# Editing a minibinder against a DUF1540 protein

The target was a DUF1540 domain-containing protein from Bacillota.

Target sequence: MSKINCSVDNCSHNNKGICYANRIDIQGNKATSIEHTACASFLDNSVYSTLTNNTNDNGACSCLCCKVRTCNYNENNLCTLESIKVSPDNKKPNIYSETSCSSFEYK

Starting binder sequence: NPREERRKKLQIVFAVAAHEVWNGKPIDEKKIIKQFQSKGVSKKDAEEVINLFLSADEEKRSEIMELFAEGLSVDEIIALQ

Folding the sequences together gives this model.
């Protein structure tokens, strides 16, 4: 299982650069560049302001589903990297399509 | 652009529903509708998006989220179903 490092500071699942979601989905099935990928699990803190943090108390996220079939590191929806990085697309993300897996490499 | 802002808000409504399911929570439709009405999303629009989510299985939900990321509107996505 890949470790998830995240620089999207306004995500409801981010605590000090570590993702605490129960599950991370990386999307962009036909991506040819980093910006075409997305962390579908991103939710802006302001959208979830009335909900408790939906994180596993037992640790960082251990469930990664990568649907980016064009990535060099995707083997049968499993990431072969020991760690990945999720990053914003050079702007303050408000929606999940404004985030990316910056570890992406086109096949 | 008011149309693009509405499209993005409806994309977020769908993402909130998906997030609840991914965290093992039932979807609280009334709470989602109320939250997004304060942000300028009509009850009808929010209900349409939530119904789109509820009518889809997990694979279809992922495909819909990719279509939103490509810039499609709710109406365009529904037409493709």
């Amino acid at each position: 299982m890949s470790k998830i490092n995240c620089s999207v500071d306004n995500c409801s699942h981010n605590n000090k650069g570590i993702c605490y979601a129960n599950r991370i989905d990386i999307q962009g099935n036909k991506a040819t560049s980093i910006e075409h990928t997305a962390c579908a699990s991103f939710l802006d803190n302001s959208v979830y302001s009335t909900l408790t943090n939906n994180t596993n108390d037992n640790g960082a996220c251990s469930c990664l589903c990568c649907k980016v079939r064009t990535c060099n590191y995707n083997e049968n929806n499993l990431c072969t990297l020991e760690s990945i990085k999720v990053s914003p697309d050079n702007k303050k993300p408000n929606i999940y399509s404004e985030t990316s897996c910056s570890s992406f490499e086109y096949k | 652009n008011p149309r693009e802002e509405r499209r993005k808000k409806l994309q977020i409504v769908f993402a909130v529903a998906a997030h609840e399911v991914w965290n093992g929570k039932p979807i609280d439709e009334k709470k989602i509708i109320k939250q997004f009405q304060s942000k300028g999303v009509s009850k009808k629009d929010a209900e349409e998006v939530i119904n789109l989510f509820l009518s889809a299985d997990e694979e279809k939900r992922s495909e819909i989220m990719e279509l939103f990321a490509e810039g499609l509107s709710v109406d365009e996505i529904i037409a493709l179903q």

Every structure and every effect on binding described here came from computation rather than experiment.

## Trial 1: Q35F + A56S

The first trial paired Q35F with A56S and was predicted to improve binding. On the binder's second helix, Gln35 had hydrogen-bonded to the backbone of target Val47. Phe35 instead lay against target Val47, Tyr48 and Leu51, while binder Val16 lost touch with Tyr48. Loop position 56 made no lasting contact either way. Covering a hydrophobic patch was thus the likelier benefit, though neither edit was tested alone. Both entered the working design.

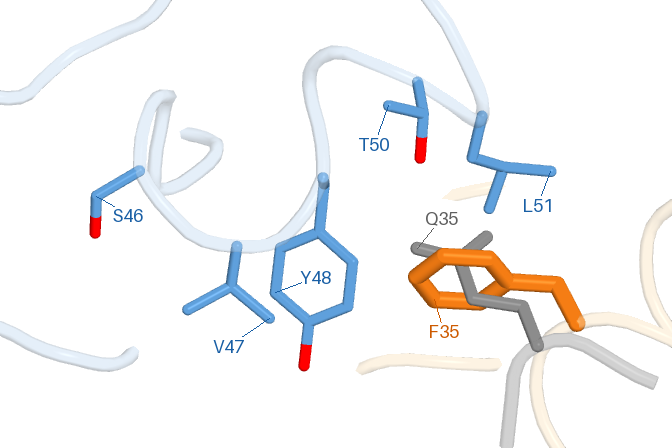
Q35F beside target Val47, Tyr48 and Leu51, with the old side chain in gray, the new one in orange and target residues in blue. Each close-up shows one of several predicted models, with close polar atoms joined by dashes; the text follows the consensus of the predictions, so the two can differ.

## Trial 2: H19N

H19N, on the first helix, was predicted to boost binding greatly. His19 had hydrogen-bonded to target His13 and rested against His13, Leu43 and Thr52. Asn19 kept that bond and the Leu43 contact, and also touched target Ser41 and bonded to its backbone. A compact amide, able to both donate and accept hydrogen bonds, probably fitted these partners better than the ring. Binder Asn23 lost a bond to target Asn22. H19N was carried forward.

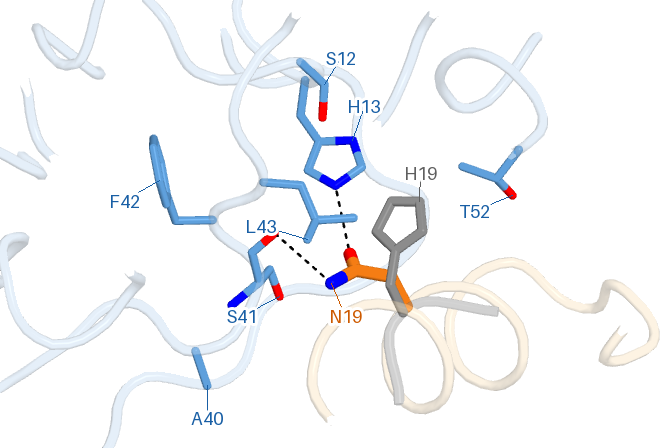
H19N among target His13, Ser41, Leu43 and Thr52.

## Trial 3: K9L

K9L left predicted binding about the same. Lys9, on the first helix, had no stable partner on the target, and leucine only grazed target Tyr48, presumably burying too little surface to matter. The working design kept its lysine.

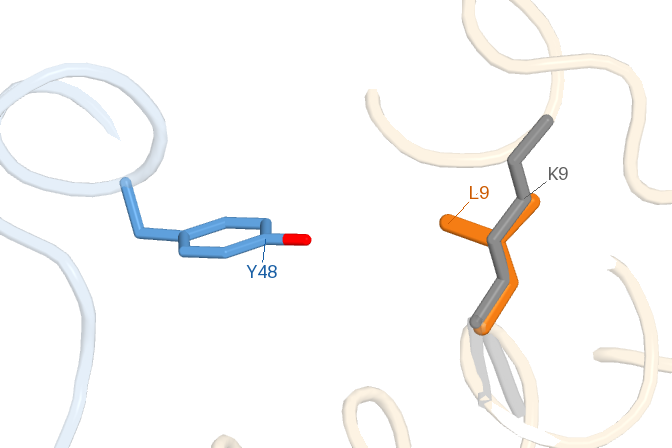
K9L near target Tyr48.

## Trial 4: A15S + E58N

Together, A15S and E58N were expected to hurt binding. Ser15, on the first helix, sat against target Tyr96 as alanine had. On the fourth helix, however, neutral Asn58 gave up the salt bridge from Glu58 to target Arg23. Binder Gln11 also lost its bond to target Ser97. The missing charge pair was a plausible cause, but a hydroxyl beside the tyrosine ring may have contributed. Neither edit was kept.

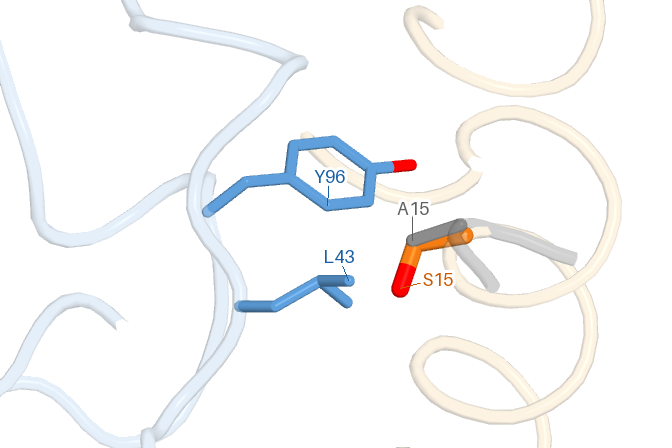
A15S with target Leu43 and Tyr96.

## Trial 5: K8F + Q11Y

K8F + Q11Y put two aromatic rings on the first helix and came out far behind in the prediction. Phe8 retained target Ile95 and added Asn94. Tyr11 still touched target Ile95 and Tyr96, without glutamine's bond to Ser97. Nearby, binder Ile12 came off Ile95 and binder Ala15 came off Tyr96, suggesting that the rings disturbed a close fit along the helix. The pair was dropped.

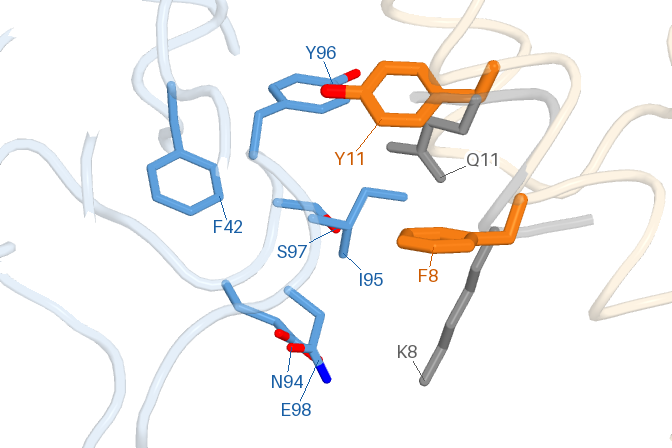
K8F + Q11Y beside target Asn94, Ile95, Tyr96 and Ser97.

## Trial 6: N23L + K25H + F35K + F68L

The combination N23L + K25H + F35K + F68L was expected to reduce affinity and was set aside. Leu23 exchanged a hydrogen bond to the backbone of target Asn22 for packing against Asn22, Tyr48 and Asn54. Lys35 kept target Val47 and bonded to Thr50, but abandoned Leu51. Binder positions 25 and 68 remained marginal. Placing a charge on the hydrophobic patch may have been costly, though its share could not be separated.

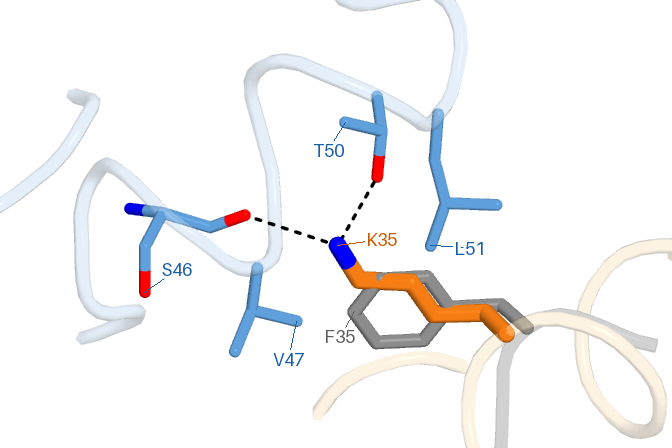
F35K with target Val47, Thr50 and Leu51.

## Trial 7: F14Y

F14Y made no appreciable difference to predicted binding. Neither ring at this first-helix position engaged the target consistently, so the added hydroxyl apparently had nothing to offer the interface. The working design stayed as it was.

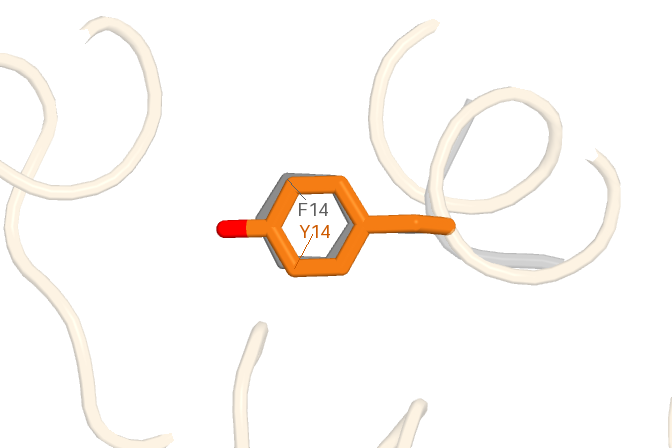
F14Y, with no target residue close enough to be drawn.

## Trial 8: W22N + N23I + F68L + A69Y

W22N + N23I + F68L + A69Y was predicted to impair binding severely. On the first helix, Trp22 had covered target Arg23, Asp25, Ala40 and Ser41. Its small replacement reached only target Asn22, and binder Ile23 made no stable contact. Tyr69 gained broad contact, including target Gly28, His36 and Ala38, and the backbones of binder residues 68 and 69 bonded to target Tyr96. Yet binder Met65 lost its own bond to Tyr96, and Ala15 its packing there. The gains apparently could not offset the losses, and all the edits were discarded.

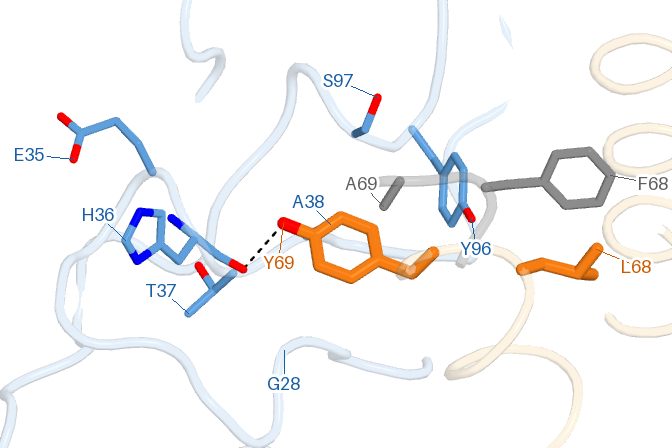
F68L + A69Y near target Gly28, His36, Ala38 and Tyr96.

## Trial 9: K8M + F68W

With K8M + F68W, binding was predicted to diminish sharply. Met8 touched target Ile95 as lysine had, while Trp68, on the fourth helix, lost phenylalanine's faint contact with target Tyr96. Binder Gln11 released target Ser97, and binder Lys31 moved its hydrogen bond from the backbone of target Leu51 to that of Thr50. These modest shifts did not explain so large a drop. Neither edit was retained.

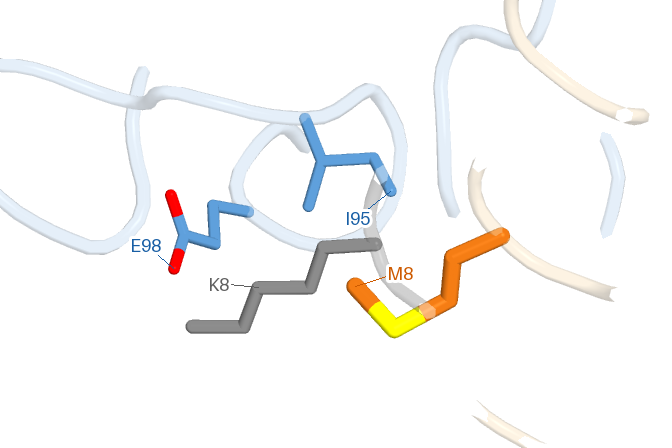
K8M beside target Ile95 and Glu98.

## Trial 10: V16Y + W22K + E58Q + A69Y

Next, V16Y + W22K + E58Q + A69Y came out far behind in the prediction and was rejected. No reliable bound arrangement emerged, so the new contacts were unknown. Previously, binder Val16 had nestled against target Leu43 and Leu51, while Trp22 and Glu58 both engaged target Arg23. Bringing lysine near that arginine while removing its acidic partner could have been unfavorable, but this remained conjecture.

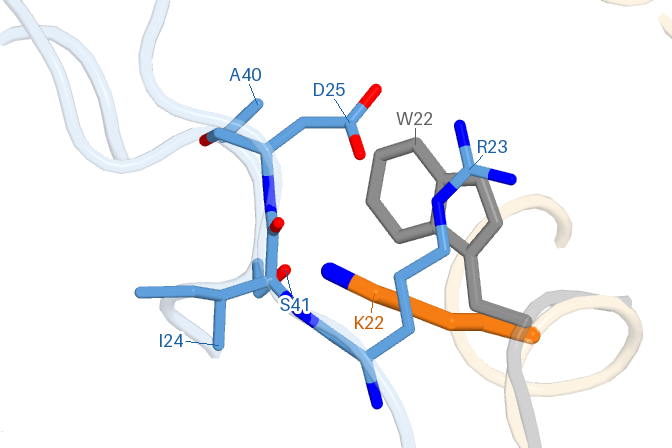
W22K, with the variant laid onto the working design's pose, near target Arg23, Asp25, Ala40 and Ser41.

## Trial 11: I12R + E20D + F35W + M65L

I12R + E20D + F35W + M65L was expected to hurt binding badly. Arg12 traded hydrophobic contact with target Ile95 for hydrogen bonds to Asn94, and Asp20 bonded to target Tyr48 in place of Thr52. Trp35 kept phenylalanine's partners. Leu65 held target Tyr96 but exchanged Ala40 for Gln27, and binder Ala15 slipped off Tyr96. Poorer nonpolar packing around Ile95 and Tyr96 was one possible explanation. The working design was unchanged.

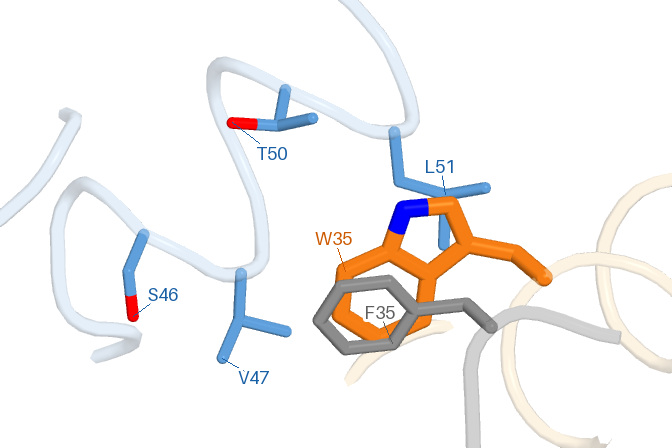
F35W with target Val47, Thr50 and Leu51.

## Trial 12: Q11V + F14Y + P26K + E66D

Q11V + F14Y + P26K + E66D was expected to enhance affinity. Val11 stayed against target Ile95 and Tyr96 without the Ser97 bond, which therefore looked dispensable. On the fourth helix, the shorter Asp66 shed glutamate's packing but kept its hydrogen bonds to the backbone of target Gly28 and Asn29. Binder Lys8 gained a salt bridge to target Glu98, and Met65 reached target Gln27. Tyr14 and loop residue Lys26 had no lasting target partners. Shorter side chains may have let the helices settle better, though no single edit could be credited. All four joined the working design.

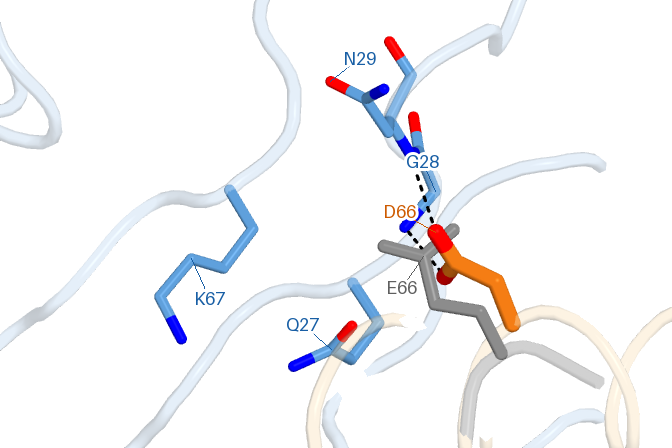
E66D beside target Gln27, Gly28 and Asn29.

## Trial 13: K8R

K8R came out roughly level in the prediction. Arginine preserved lysine's contact with target Ile95 and its salt bridge to Glu98, adding packing and a hydrogen bond at Asn94. Either long, positive side chain seemed adequate, perhaps because the extra bond merely replaced one with water. Lys8 stayed.

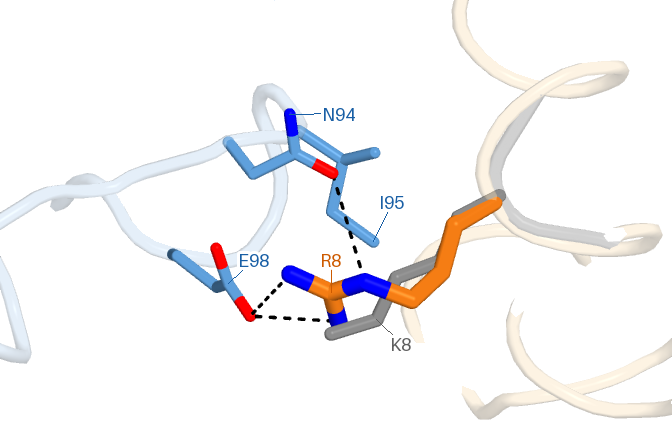
K8R with target Asn94, Ile95 and Glu98.

## Trial 14: W22I + N23T + K25M + D66L

The edits W22I + N23T + K25M + D66L were predicted to diminish binding greatly, and none was kept. Ile22 touched target Arg23 and Asp25 but no longer Ala40 or Ser41. Leu66, lacking a polar side chain, forfeited the bonds to target Gly28 and Asn29. Thr23 packed against target Asn22 and Asn54, and Met25 replaced a bond to target Asn53 with packing. Binder Glu58 also lost its salt bridge, and Ala15 left target Tyr96. Several anchors seemed to have weakened together.

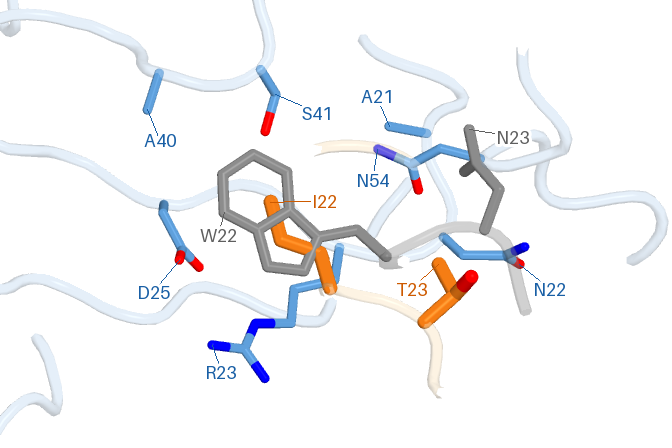
W22I + N23T among target Asn22, Arg23, Asp25, Ala40 and Asn54.

## Trial 15: K8N + N19R + E58D + D66M

K8N + N19R + E58D + D66M was expected to reduce affinity steeply. Neutral Asn8 lost the salt bridge to target Glu98. Arg19 bonded to target Ser12 and His13 but missed the Ser41 backbone. Asp58 paired with target Lys67 instead of Arg23, and Met66 lay against target Gln27 and Gly28 without aspartate's hydrogen bonds. Each edit removed or redirected a polar interaction, so any could have contributed. The set was discarded.

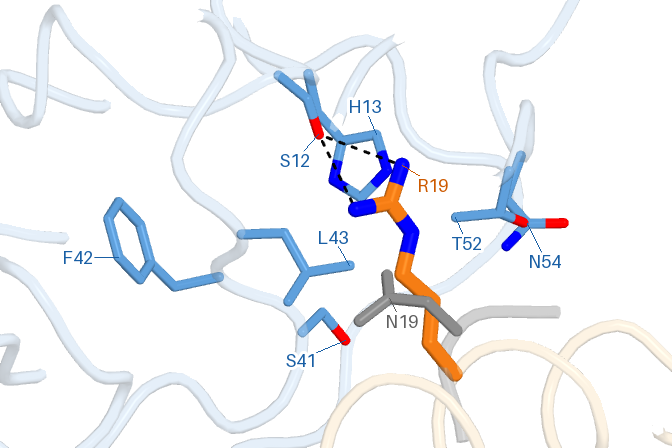
N19R near target Ser12, His13, Ser41 and Leu43.

## Trial 16: K31F + F36Y + M65W + A69N

In the prediction, K31F + F36Y + M65W + A69N came out far behind. On the second helix, Phe31 and Tyr36 both leaned on target Leu51, but lysine's bond to its backbone vanished. Trp65 kept methionine's partners, and Asn69 bonded to target His36 and Tyr96. Meanwhile, binder Ile12, Ala15 and Phe35 parted from target Ile95, Tyr96 and Val47, respectively. The added bulk may have displaced existing packing. None of the edits went forward.

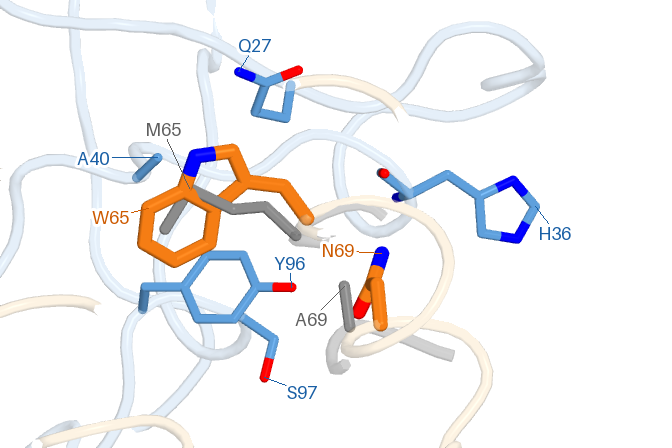
M65W + A69N with target Gln27, His36, Ala40 and Tyr96.

## Trial 17: F35M

After F35M, predicted affinity was essentially unchanged. Methionine retained target Leu51 while letting go of Val47, suggesting that nonpolar contact with Leu51 mattered more than an aromatic ring. The working design kept Phe35.

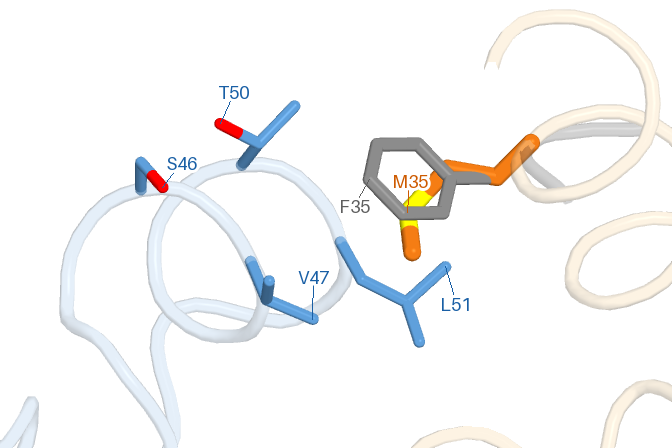
F35M beside target Val47 and Leu51.

## Trial 18: N23T

N23T was expected neither to help nor to hurt appreciably. Asn23, on the first helix, had only brushed target Asn22, whereas threonine rested against target Asn54. That exchange appeared to count for little, and the edit was not adopted.

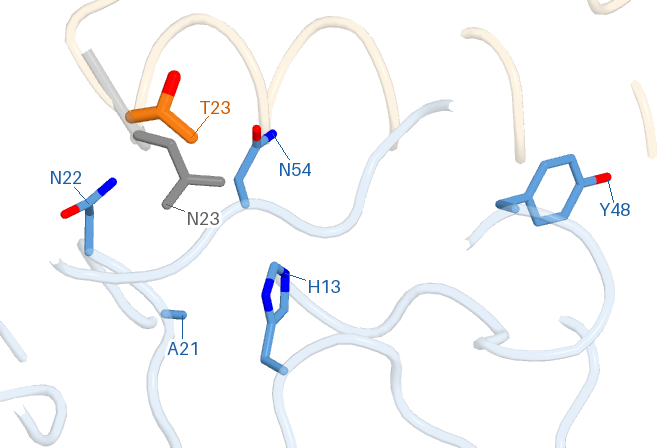
N23T near target Asn22 and Asn54.

## The best design and what the predictions favored

The best design emerged from trial 12 and carried Q11V + F14Y + H19N + P26K + Q35F + A56S + E66D. It came out far ahead of the starting binder in the prediction, with a confidently modelled interface.

Final binder sequence: NPREERRKKLVIVYAVAANEVWNGKKIDEKKIIKFFQSKGVSKKDAEEVINLFLSSDEEKRSEIMDLFAEGLSVDEIIALQ

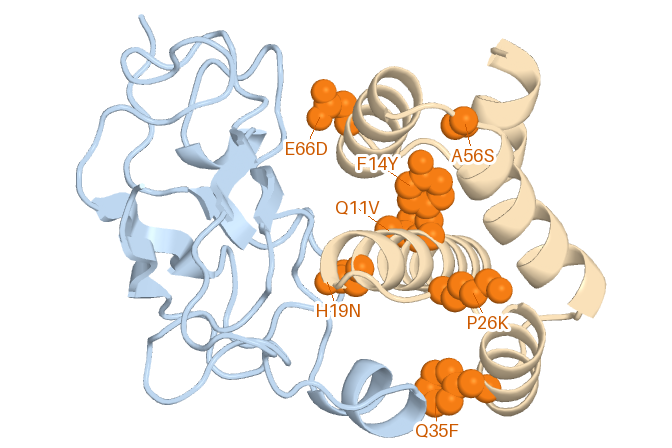
The whole final complex, with the target in pale blue, the binder in pale orange and side chains that differ from the start as orange spheres.

On the binder's first helix, the predictions favored compact nonpolar residues, Val11, Ile12 and Ala15, against target Ile95 and Tyr96, with lysine or arginine at position 8 to meet target Glu98. The clearest single preference was asparagine at 19, linking target His13 and the Ser41 backbone. On either side of it, Val16 met target Leu43 and Leu51, and the broad ring of Trp22 spanned target Arg23, Asp25, Ala40 and Ser41.

On the second helix, they favored phenylalanine or methionine at 35 against target Leu51, with Lys31 bonding to that residue's backbone. The preferred fourth helix offered Glu58 to target Arg23, Ser62 to Gln27, Met65 to Ala40 and Tyr96, and a short hydrogen-bond acceptor, Asp66, to the backbone of Gly28 and Asn29.

The warnings were less certain because they came from combined edits. The predictions disfavored every variant that replaced Trp22 or Glu58, and every one that pulled Ala15 off target Tyr96, even when new contacts appeared elsewhere. Overall, they favored close packing and well-placed polar groups over bulk that disturbed the existing fit.